# Mutating a minibinder against a Steinernema carpocapsae phosphatidylethanolamine-binding protein

Target, phosphatidylethanolamine-binding protein from Steinernema carpocapsae: MVAFGKGIEANLGNELTPRQVQNAPQVTWEAKEGALYTLAMIDPDVPSRAYPNLSQGLHWLIVNIPGDDIGKGDVFAEYVGAGPAQGTGLHRFIYLVFRQNGKVSDRSDIRRGFRIDVFAREHGLGTLVAGNFFQAQWHE

Starting minibinder: MKNAKEVLEKAKKAKNYDEFYNASDFMDLLELLAFDKFSEEEKKEFFKIKKELEKLEEEFKKKQ

Predicted complex (target, then binder):
Amino acid sequence: MVAFGKGIEANLGNELTPRQVQNAPQVTWEAKEGALYTLAMIDPDVPSRAYPNLSQGLHWLIVNIPGDDIGKGDVFAEYVGAGPAQGTGLHRFIYLVFRQNGKVSDRSDIRRGFRIDVFAREHGLGTLVAGNFFQAQWHE
Amino acid sequence: MKNAKEVLEKAKKAKNYDEFYNASDFMDLLELLAFDKFSEEEKKEFFKIKKELEKLEEEFKKKQ
């Protein structure tokens, strides 16, 4: 579940406005006590969905989350809300939660060209336990 | 697997091809990230859901 308050939530592709998602949402998943999790928010449609040649935009990355206690995780990338550029159309903003197979301690600085599949593979992340997304476009 | 079933349910409720495609495209991401971790039973269910999505996609194409 990815909730922004007042019944506003991501629901597999619904359109939300940048204002509605300006602040970090509450994210919940079926967490196992004693397990560590990685939470990521990405935009694969950079610069646009029609021309996505600038790898995934990284909007949020927290590792070593104990159970579902996001606040106790290690923040690799601070939350940045959806802010698609004017004229680029709808972008997808995707949330992914992985169960980790061990503690993640090596921080790579690949903010440009970020790929969540590469990150997951390099750090040996385990099962994808949850995923969701919404779409947003520029709004004045 | 829960996410794959949720994708199928959302795709069935899609009002147009763009909404359908957005839901269906999420399955490709799930496959890329999670397929190696599926049990054989989970792989069979995932494939079954993909076939249902293909059938539904053809129905949207007929409406165009």

All structures here were modeled, so every effect on binding is a prediction, not a measurement.

## Design 1: K2S+L33M

Binder Lys2, in the N-terminal loop, became serine, and Leu33, in helix 2, became methionine. Neither had assignable contacts, because the starting design, the first incumbent, could not be placed reliably on the target. Basically, K2S+L33M pushed predicted binding downward. The variant's placement was also uncertain, so neither mutation could be singled out.

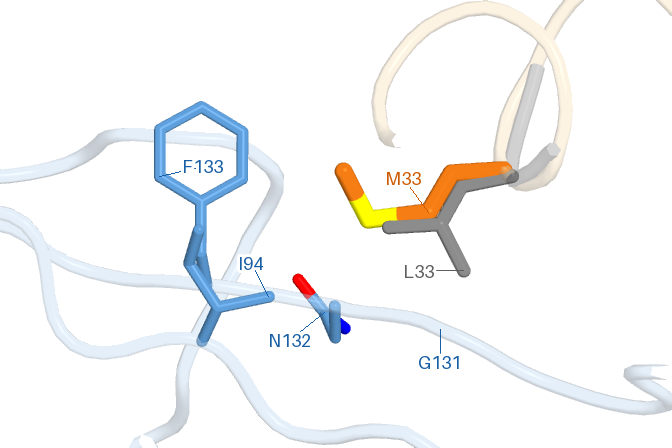
L33M near target Ile94, Gly131, Asn132 and Phe133, with the old binder laid onto the new pose (old side chain gray, new orange, target residues blue). Here and below, any dashes link polar atoms that lie close in one sampled model; some don't hold up in repeat predictions, and the text doesn't count them.

## Design 2: F26K

Binder Phe26 in helix 2, with no established partners, became lysine. The F26K variant's predicted affinity sank below the incumbent's. No dependable pose emerged. Trading an aromatic ring for a flexible, charged chain may have removed useful nonpolar surface.

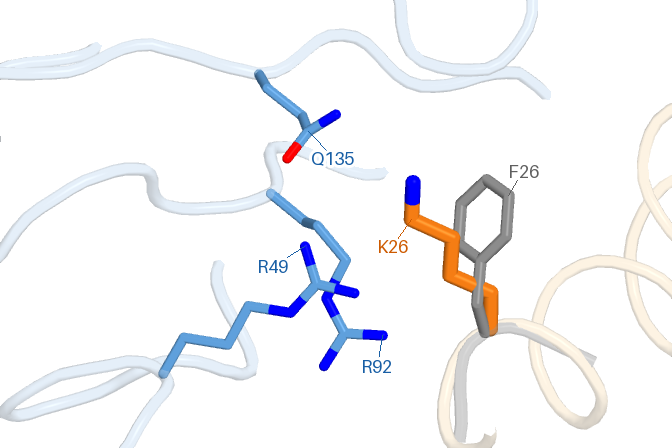
F26K near target Arg49, Arg92 and Gln135, with the old binder laid onto the new pose.

## Design 3: Y21F+F26H

In binder helix 2, where contacts remained unknown, Tyr21 lost its hydroxyl and Phe26 became a smaller, more polar histidine. Modeled engagement of the target by the Y21F+F26H variant waned. The binding mode was still unresolved, and either mutation could have been responsible.

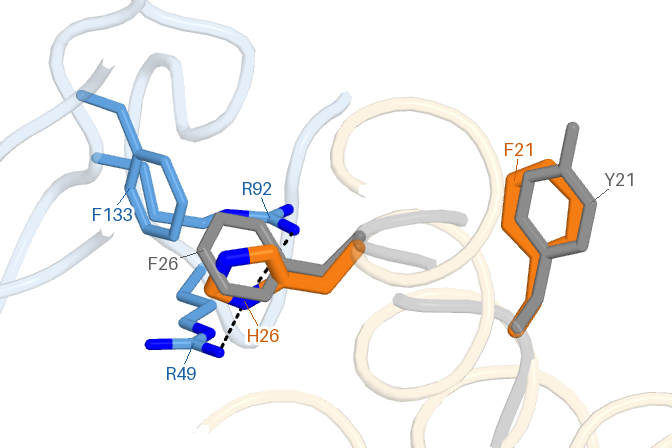
F26H and Y21F near target Arg49, Arg92 and Phe133, with the old binder laid onto the new pose.

## Design 4: L33E

Binder Leu33, still without known partners, became glutamate. The predicted change in binding for L33E was a decrease. A carboxylate is costly to bury where a leucine would fit, but without a trustworthy pose that explanation remained a guess.

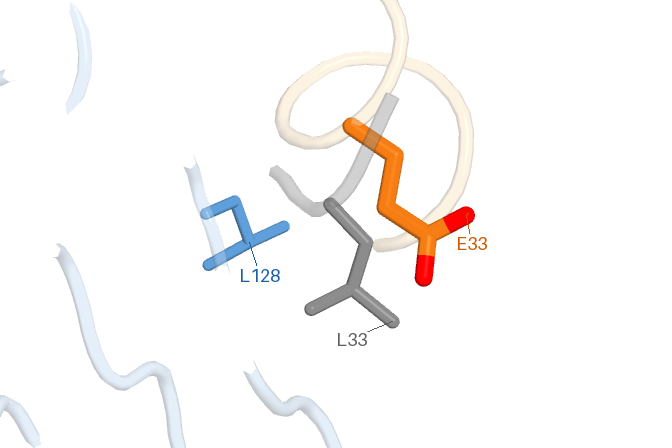
L33E near target Leu128, with the old binder laid onto the new pose.

## Design 5: F26V+K37R

Binder Phe26 shrank to valine, and Lys37, farther along helix 2, became arginine, keeping its positive charge. Neither original residue had defined contacts. Basically, F26V+K37R moved computed binding downward. The complex stayed too uncertain to separate their effects.

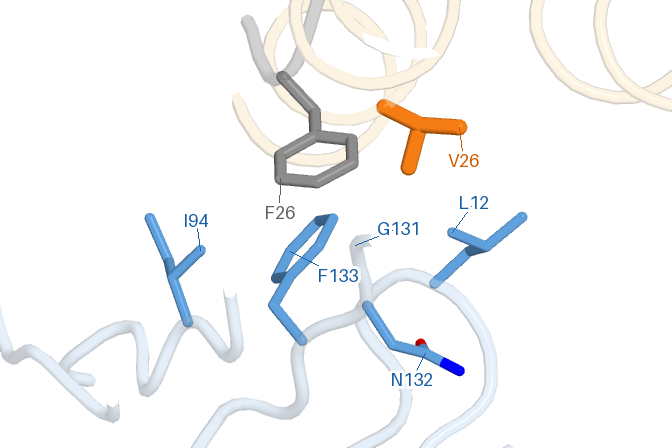
F26V near target Leu12, Ile94, Gly131, Asn132 and Phe133.

## Design 6: F26I

Binder Phe26, its surroundings still undetermined, became isoleucine. The F26I variant's expected affinity fell below the incumbent's, and no credible pose appeared. Since isoleucine is also nonpolar, this suggested that the ring's size or shape mattered as well as its hydrophobicity.

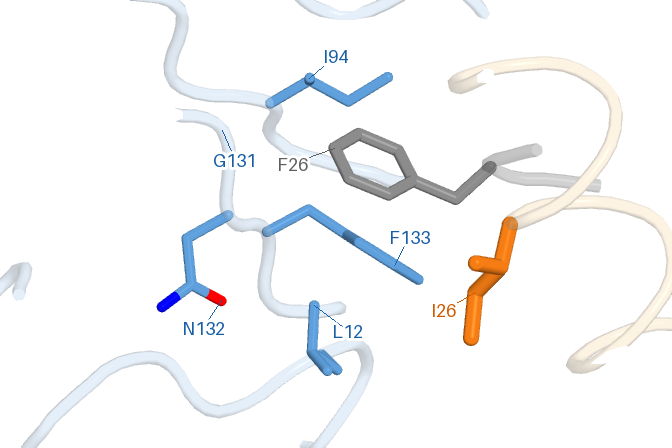
F26I near target Leu12, Ile94, Gly131, Asn132 and Phe133.

## Design 7: A23Y+L33Y

Binder Ala23 and Leu33, both in helix 2 and without assigned contacts, became tyrosines. Predicted engagement of the target by the A23Y+L33Y variant persisted about unchanged. The added aromatic bulk did not settle the pose, and the starting design remained the incumbent.

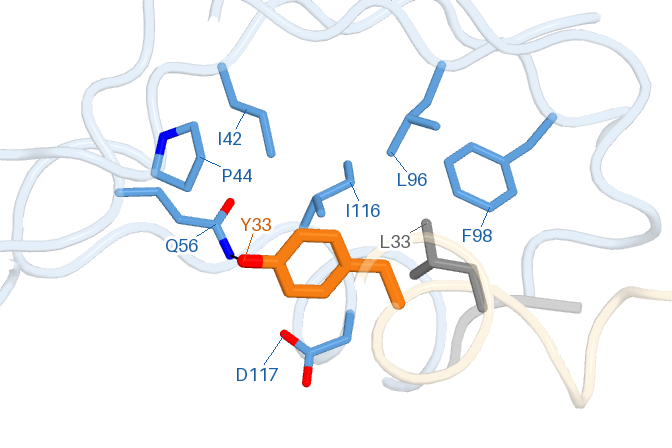
L33Y near target Ile42, Gln56, Leu96, Phe98 and Ile116.

## Design 8: K2F+K37N

Binder Lys2 became phenylalanine and Lys37 became asparagine, removing positive charges whose partners, if any, were unknown. The predicted change in binding for K2F+K37N was a large increase, and both mutations entered the new incumbent.

A defined pose appeared. Binder Phe2 lay against target Leu128, Ala130 and Gly131, with a backbone-to-backbone hydrogen bond to Leu128. Binder Asn37 rested on target Phe98 and hydrogen-bonded to the backbone of Leu125, Gly126 and Leu128, the last through its own backbone. A nonpolar ring and a short, neutral amide plausibly suited this uncharged patch better than lysines, though their contributions were not separated.

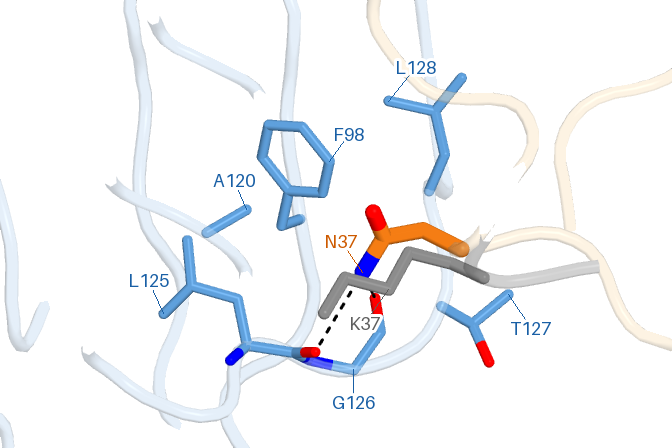
K37N near target Phe98, Leu125, Gly126 and Leu128, with the old binder laid onto the new pose.

## Design 9: N3T

Binder Asn3, a loop residue with no lasting target contact, became threonine. Basically, N3T pushed predicted binding sharply upward, and the mutation was carried forward.

Binder Thr3 only grazed target Val129, but its neighbors shifted. Binder Met1 left target Thr127 for Val97, Ala130 and Gly131, while binder Phe2 gave up its packing and hydrogen bond with target Leu128. Threonine's branched side chain favors an extended backbone, so it may have helped seat the N-terminus along the target's strand.

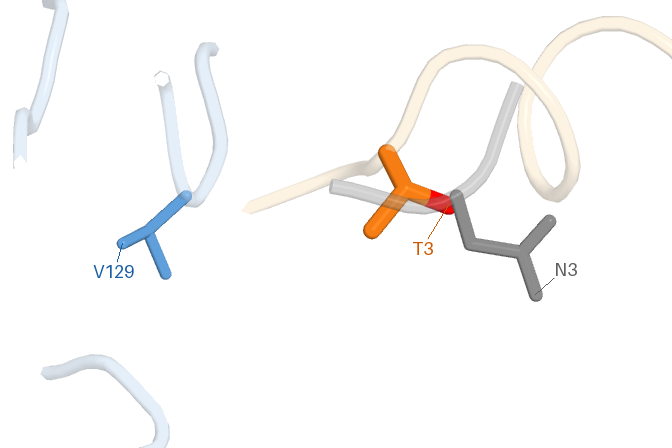
N3T beside target Val129.

## Design 10: K50S+E57D

Binder Lys50 became serine and Glu57 became aspartate. Both sat in helix 3 without persistent target contacts. The K50S+E57D variant's predicted affinity stayed about level with the incumbent's. The replacements also stayed clear of the target, which probably explained the indifference, and neither was kept.

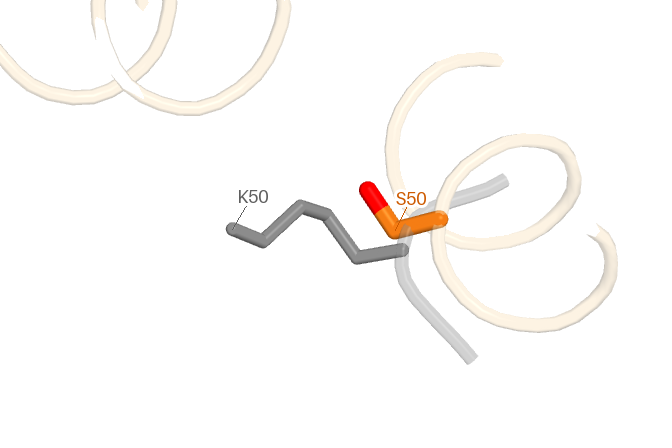
K50S, with no target residue close enough to be drawn.

## Design 11: F2L

Binder Phe2 became leucine. In the incumbent it packed against target Leu12 and Asn132, and its backbone hydrogen-bonded to that of Gly131. Modeled engagement of the target by the F2L variant waned steeply.

Binder Leu2 kept target Leu12 and the hydrogen bond but lost Asn132. Elsewhere, binder Asn22, Asp25 and Leu30 lost contacts while Phe26 and Ala34 gained some. The broad, flat ring probably filled this site better than a smaller aliphatic group.

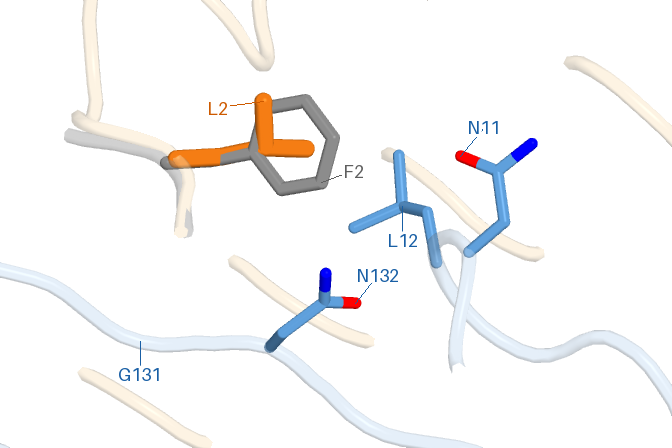
F2L near target Asn11, Leu12, Gly131 and Asn132.

## Design 12: V7T+L33G

Binder Val7 in helix 1, which touched target Leu12, became threonine. Binder Leu33, nestled among target Ile42, Gln56, Ile94, Leu96 and Ile116, became glycine. The predicted change in binding for V7T+L33G was a large decrease.

Binder Thr7 held no stable contact, and Gly33 only skimmed target Leu96, Phe98, Ile116 and Asp117. Binder Asn37 also lost a hydrogen bond to the target's Asp117 backbone. Glycine likely left a hydrophobic hollow unfilled and loosened the helix, but the more polar Thr7 could have shared the blame.

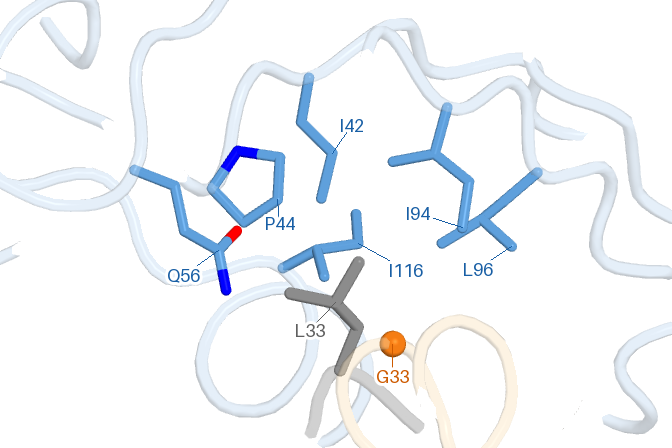
L33G near target Ile42, Gln56, Ile94, Leu96 and Ile116.

## Design 13: F2V+L32I

Binder Phe2, bound at target Leu12, Gly131 and Asn132, became valine. Binder Leu32 in helix 2, which brushed target Pro44, became isoleucine. Basically, F2V+L32I drove computed binding far downward.

Binder Val2 touched the same target residues but lacked the backbone hydrogen bond, and binder Ile32 grazed target Asp117. New hydrogen bonds from binder Lys10 and Asn22 apparently did not compensate. The result fitted the preference for a ring seen with F2L, although L32I was not tested alone.

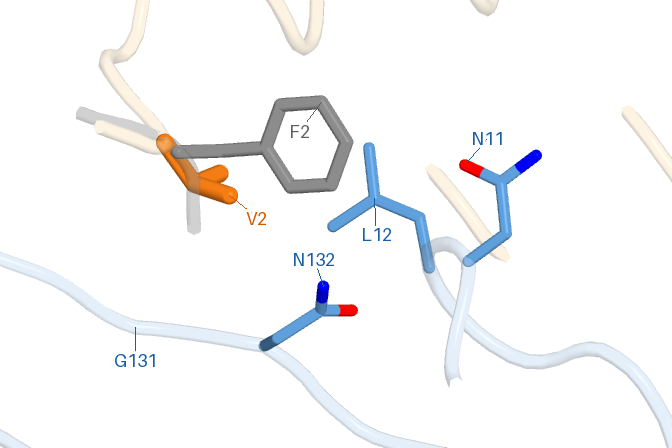
F2V near target Asn11, Leu12, Gly131 and Asn132.

## Design 14: S39T+F60W

Binder Ser39, in the loop after helix 2, became threonine, and Phe60, in helix 3, became tryptophan. Neither had a consistent target contact. The S39T+F60W variant's predicted affinity rose above the incumbent's, and both mutations were retained.

Neither replacement engaged the target. Binder Phe26 gained target Asn132, while binder Asn22 lost its hydrogen bond to the target's Leu12 backbone and binder Asp25 left target Phe133. The same shifts had accompanied F2L, so they did not explain the gain. An effect on the binder's own fold was possible.

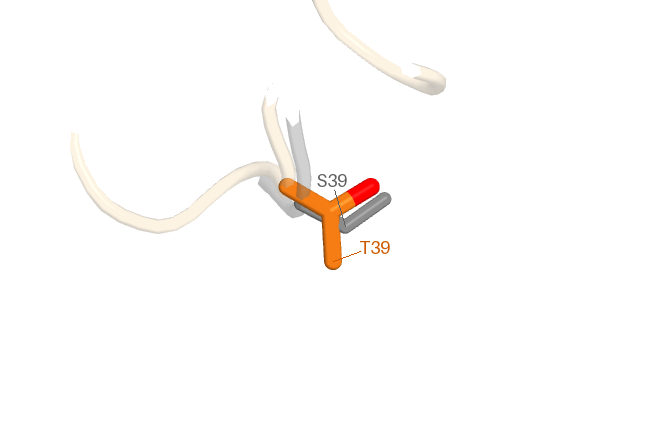
S39T, with no target residue close enough to be drawn.

## Design 15: F26Q+L29E

Binder Phe26, which covered target Leu12, Ile94, Gly131, Asn132 and Phe133, became glutamine. Binder Leu29, one helical turn away against target Arg92, Ile94 and Phe133, became glutamate. Expected engagement of the target by the F26Q+L29E variant waned drastically.

The binder could no longer be placed reliably. Facing a largely nonpolar strand surface with an amide and a carboxylate probably removed the heart of the interface, although the damage could not be apportioned.

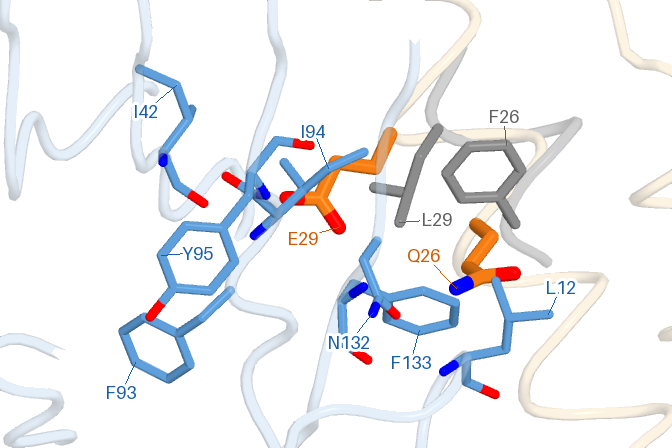
F26Q and L29E near target Leu12, Ile94, Asn132 and Phe133, with the variant laid onto the earlier design's pose.

## Design 16: F26M

Binder Phe26, spanning target Leu12, Ile94 and Gly131 through Phe133, became methionine. The predicted change in binding for F26M was a large decrease.

Binder Met26 kept most of those partners but lost target Ile94. Binder Val7 also left target Leu12, and binder Leu33 left target Gln56. A flexible chain probably could not match the ring's rigid, nonpolar face, in keeping with the poorer predictions for every other replacement tried here.

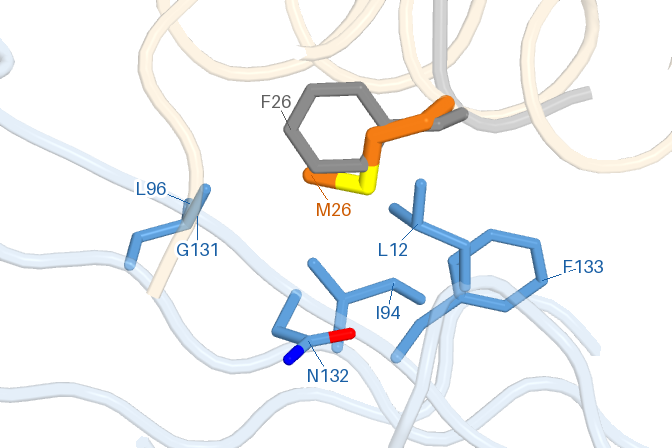
F26M near target Leu12, Ile94, Gly131, Asn132 and Phe133.

## Design 17: D25H+L30Y

In binder helix 2, Asp25, salt-bridged to target Arg49 and Arg92, became histidine, and Leu30, resting on target Leu128, became tyrosine. Basically, D25H+L30Y pushed predicted binding steeply downward.

Binder His25 managed only a hydrogen bond to target Arg92, while binder Tyr30 still met target Leu128. Binder Tyr21 lost its hydrogen bond to target Arg49, and binder Phe26 lost target Ile94. Removing the negative charge beside the arginines seemed the likelier cause, but tyrosine's bulk could also have disturbed the fit.

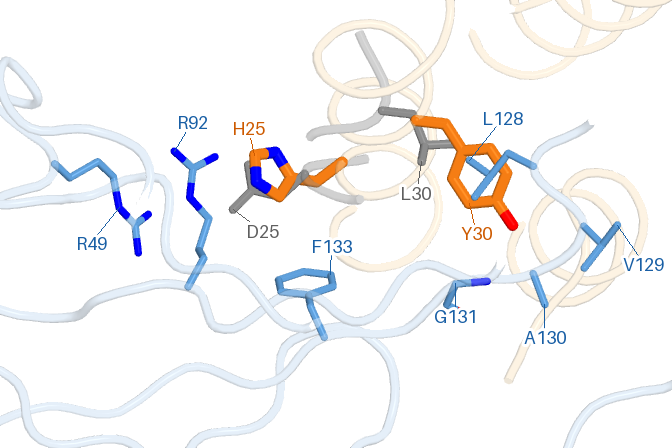
L30Y and D25H near target Arg49, Arg92, Leu128 and Phe133.

## Design 18: F38V

Binder Phe38, in the loop after helix 2, packed against target Leu128 and was changed to valine. The F38V variant's modeled affinity sank far below the incumbent's.

Binder Val38 made no lasting contact. Binder Ala34 picked up target Phe98 and Leu128, but binder Phe26 lost target Ile94 and binder Leu29 lost target Phe133. Valine was probably too short to reach, allowing the helix to shift.

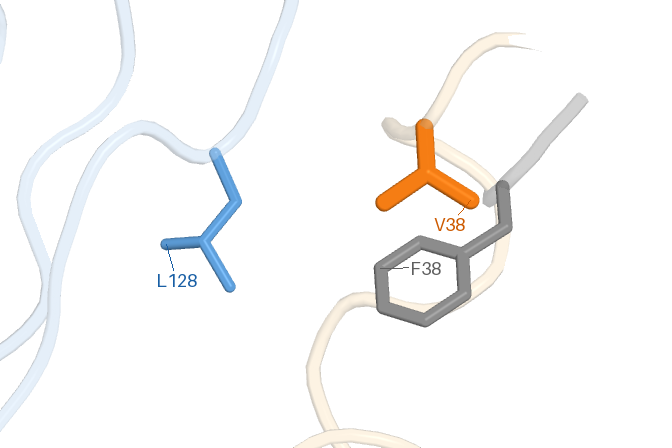
F38V near target Leu128.

## Design 19: F38I

Binder Phe38, the loop residue leaning on target Leu128, became isoleucine. Predicted engagement of the target by the F38I variant waned sharply.

Binder Ile38 made only glancing contact with target Leu128. Binder Leu29, Leu30 and Leu33 lost target Phe133, Leu128 and Gln56, respectively, despite gains at binder Ala34 and Asn37. As with valine, a smaller, branched side chain seemed unable to brace this end of the helix.

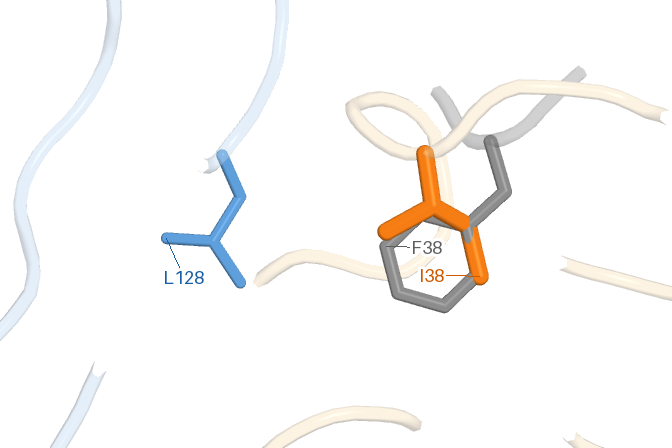
F38I near target Leu128, with the old binder laid onto the new pose.

## The resulting design

Design 14 was the overall best, carrying K2F+N3T+K37N+S39T+F60W. It had a confidently modeled interface and was predicted to bind far better than the start.

Its sequence: MFTAKEVLEKAKKAKNYDEFYNASDFMDLLELLAFDNFTEEEKKEFFKIKKELEKLEEEWKKKQ

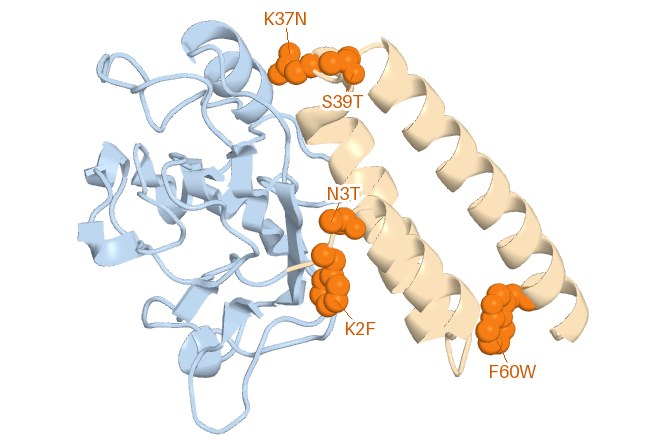
The whole final complex, with the target pale blue, the binder pale orange and side chains that differ from the start as orange spheres.

## What this target wants

The predictions favored a nonpolar face on binder helix 2, laid across the target's strands. Phe26 covered target Leu12, Ile94 and Phe133, Leu29 shared Ile94 and Phe133, and Leu33 reached target Ile94, Leu96 and Ile116. Binder Leu30 and Phe38 rested on target Leu128. Single mutations supported phenylalanine most clearly at binder positions 2, 26 and 38.

At the N-terminus, the models favored Met1 against target Val27, Trp29, Tyr95 and Val97, Phe2 pairing its backbone with target Gly131, and threonine at position 3. Binder Val7 and Lys10 added cover over target Leu12.

Polar groups suited the edges. Binder Asp25 paired with target Arg49 and Arg92, and binder Tyr21 hydrogen-bonded to target Arg49. Binder Asn37 ended up hydrogen-bonded to target Arg121 and the Asp117 backbone. These preferences rested on contacts and paired mutations, so they were less certain. Binder Asp36 lay near the like-charged target Asp117, an untested possible liability.

The predictions argued against shrinking the three interface phenylalanines, putting charge or glycine into the nonpolar face, and probably removing the acid at binder position 25. Hydrophobicity alone did not preserve predicted binding, and the models favored side chains with the size and shape to fill each site.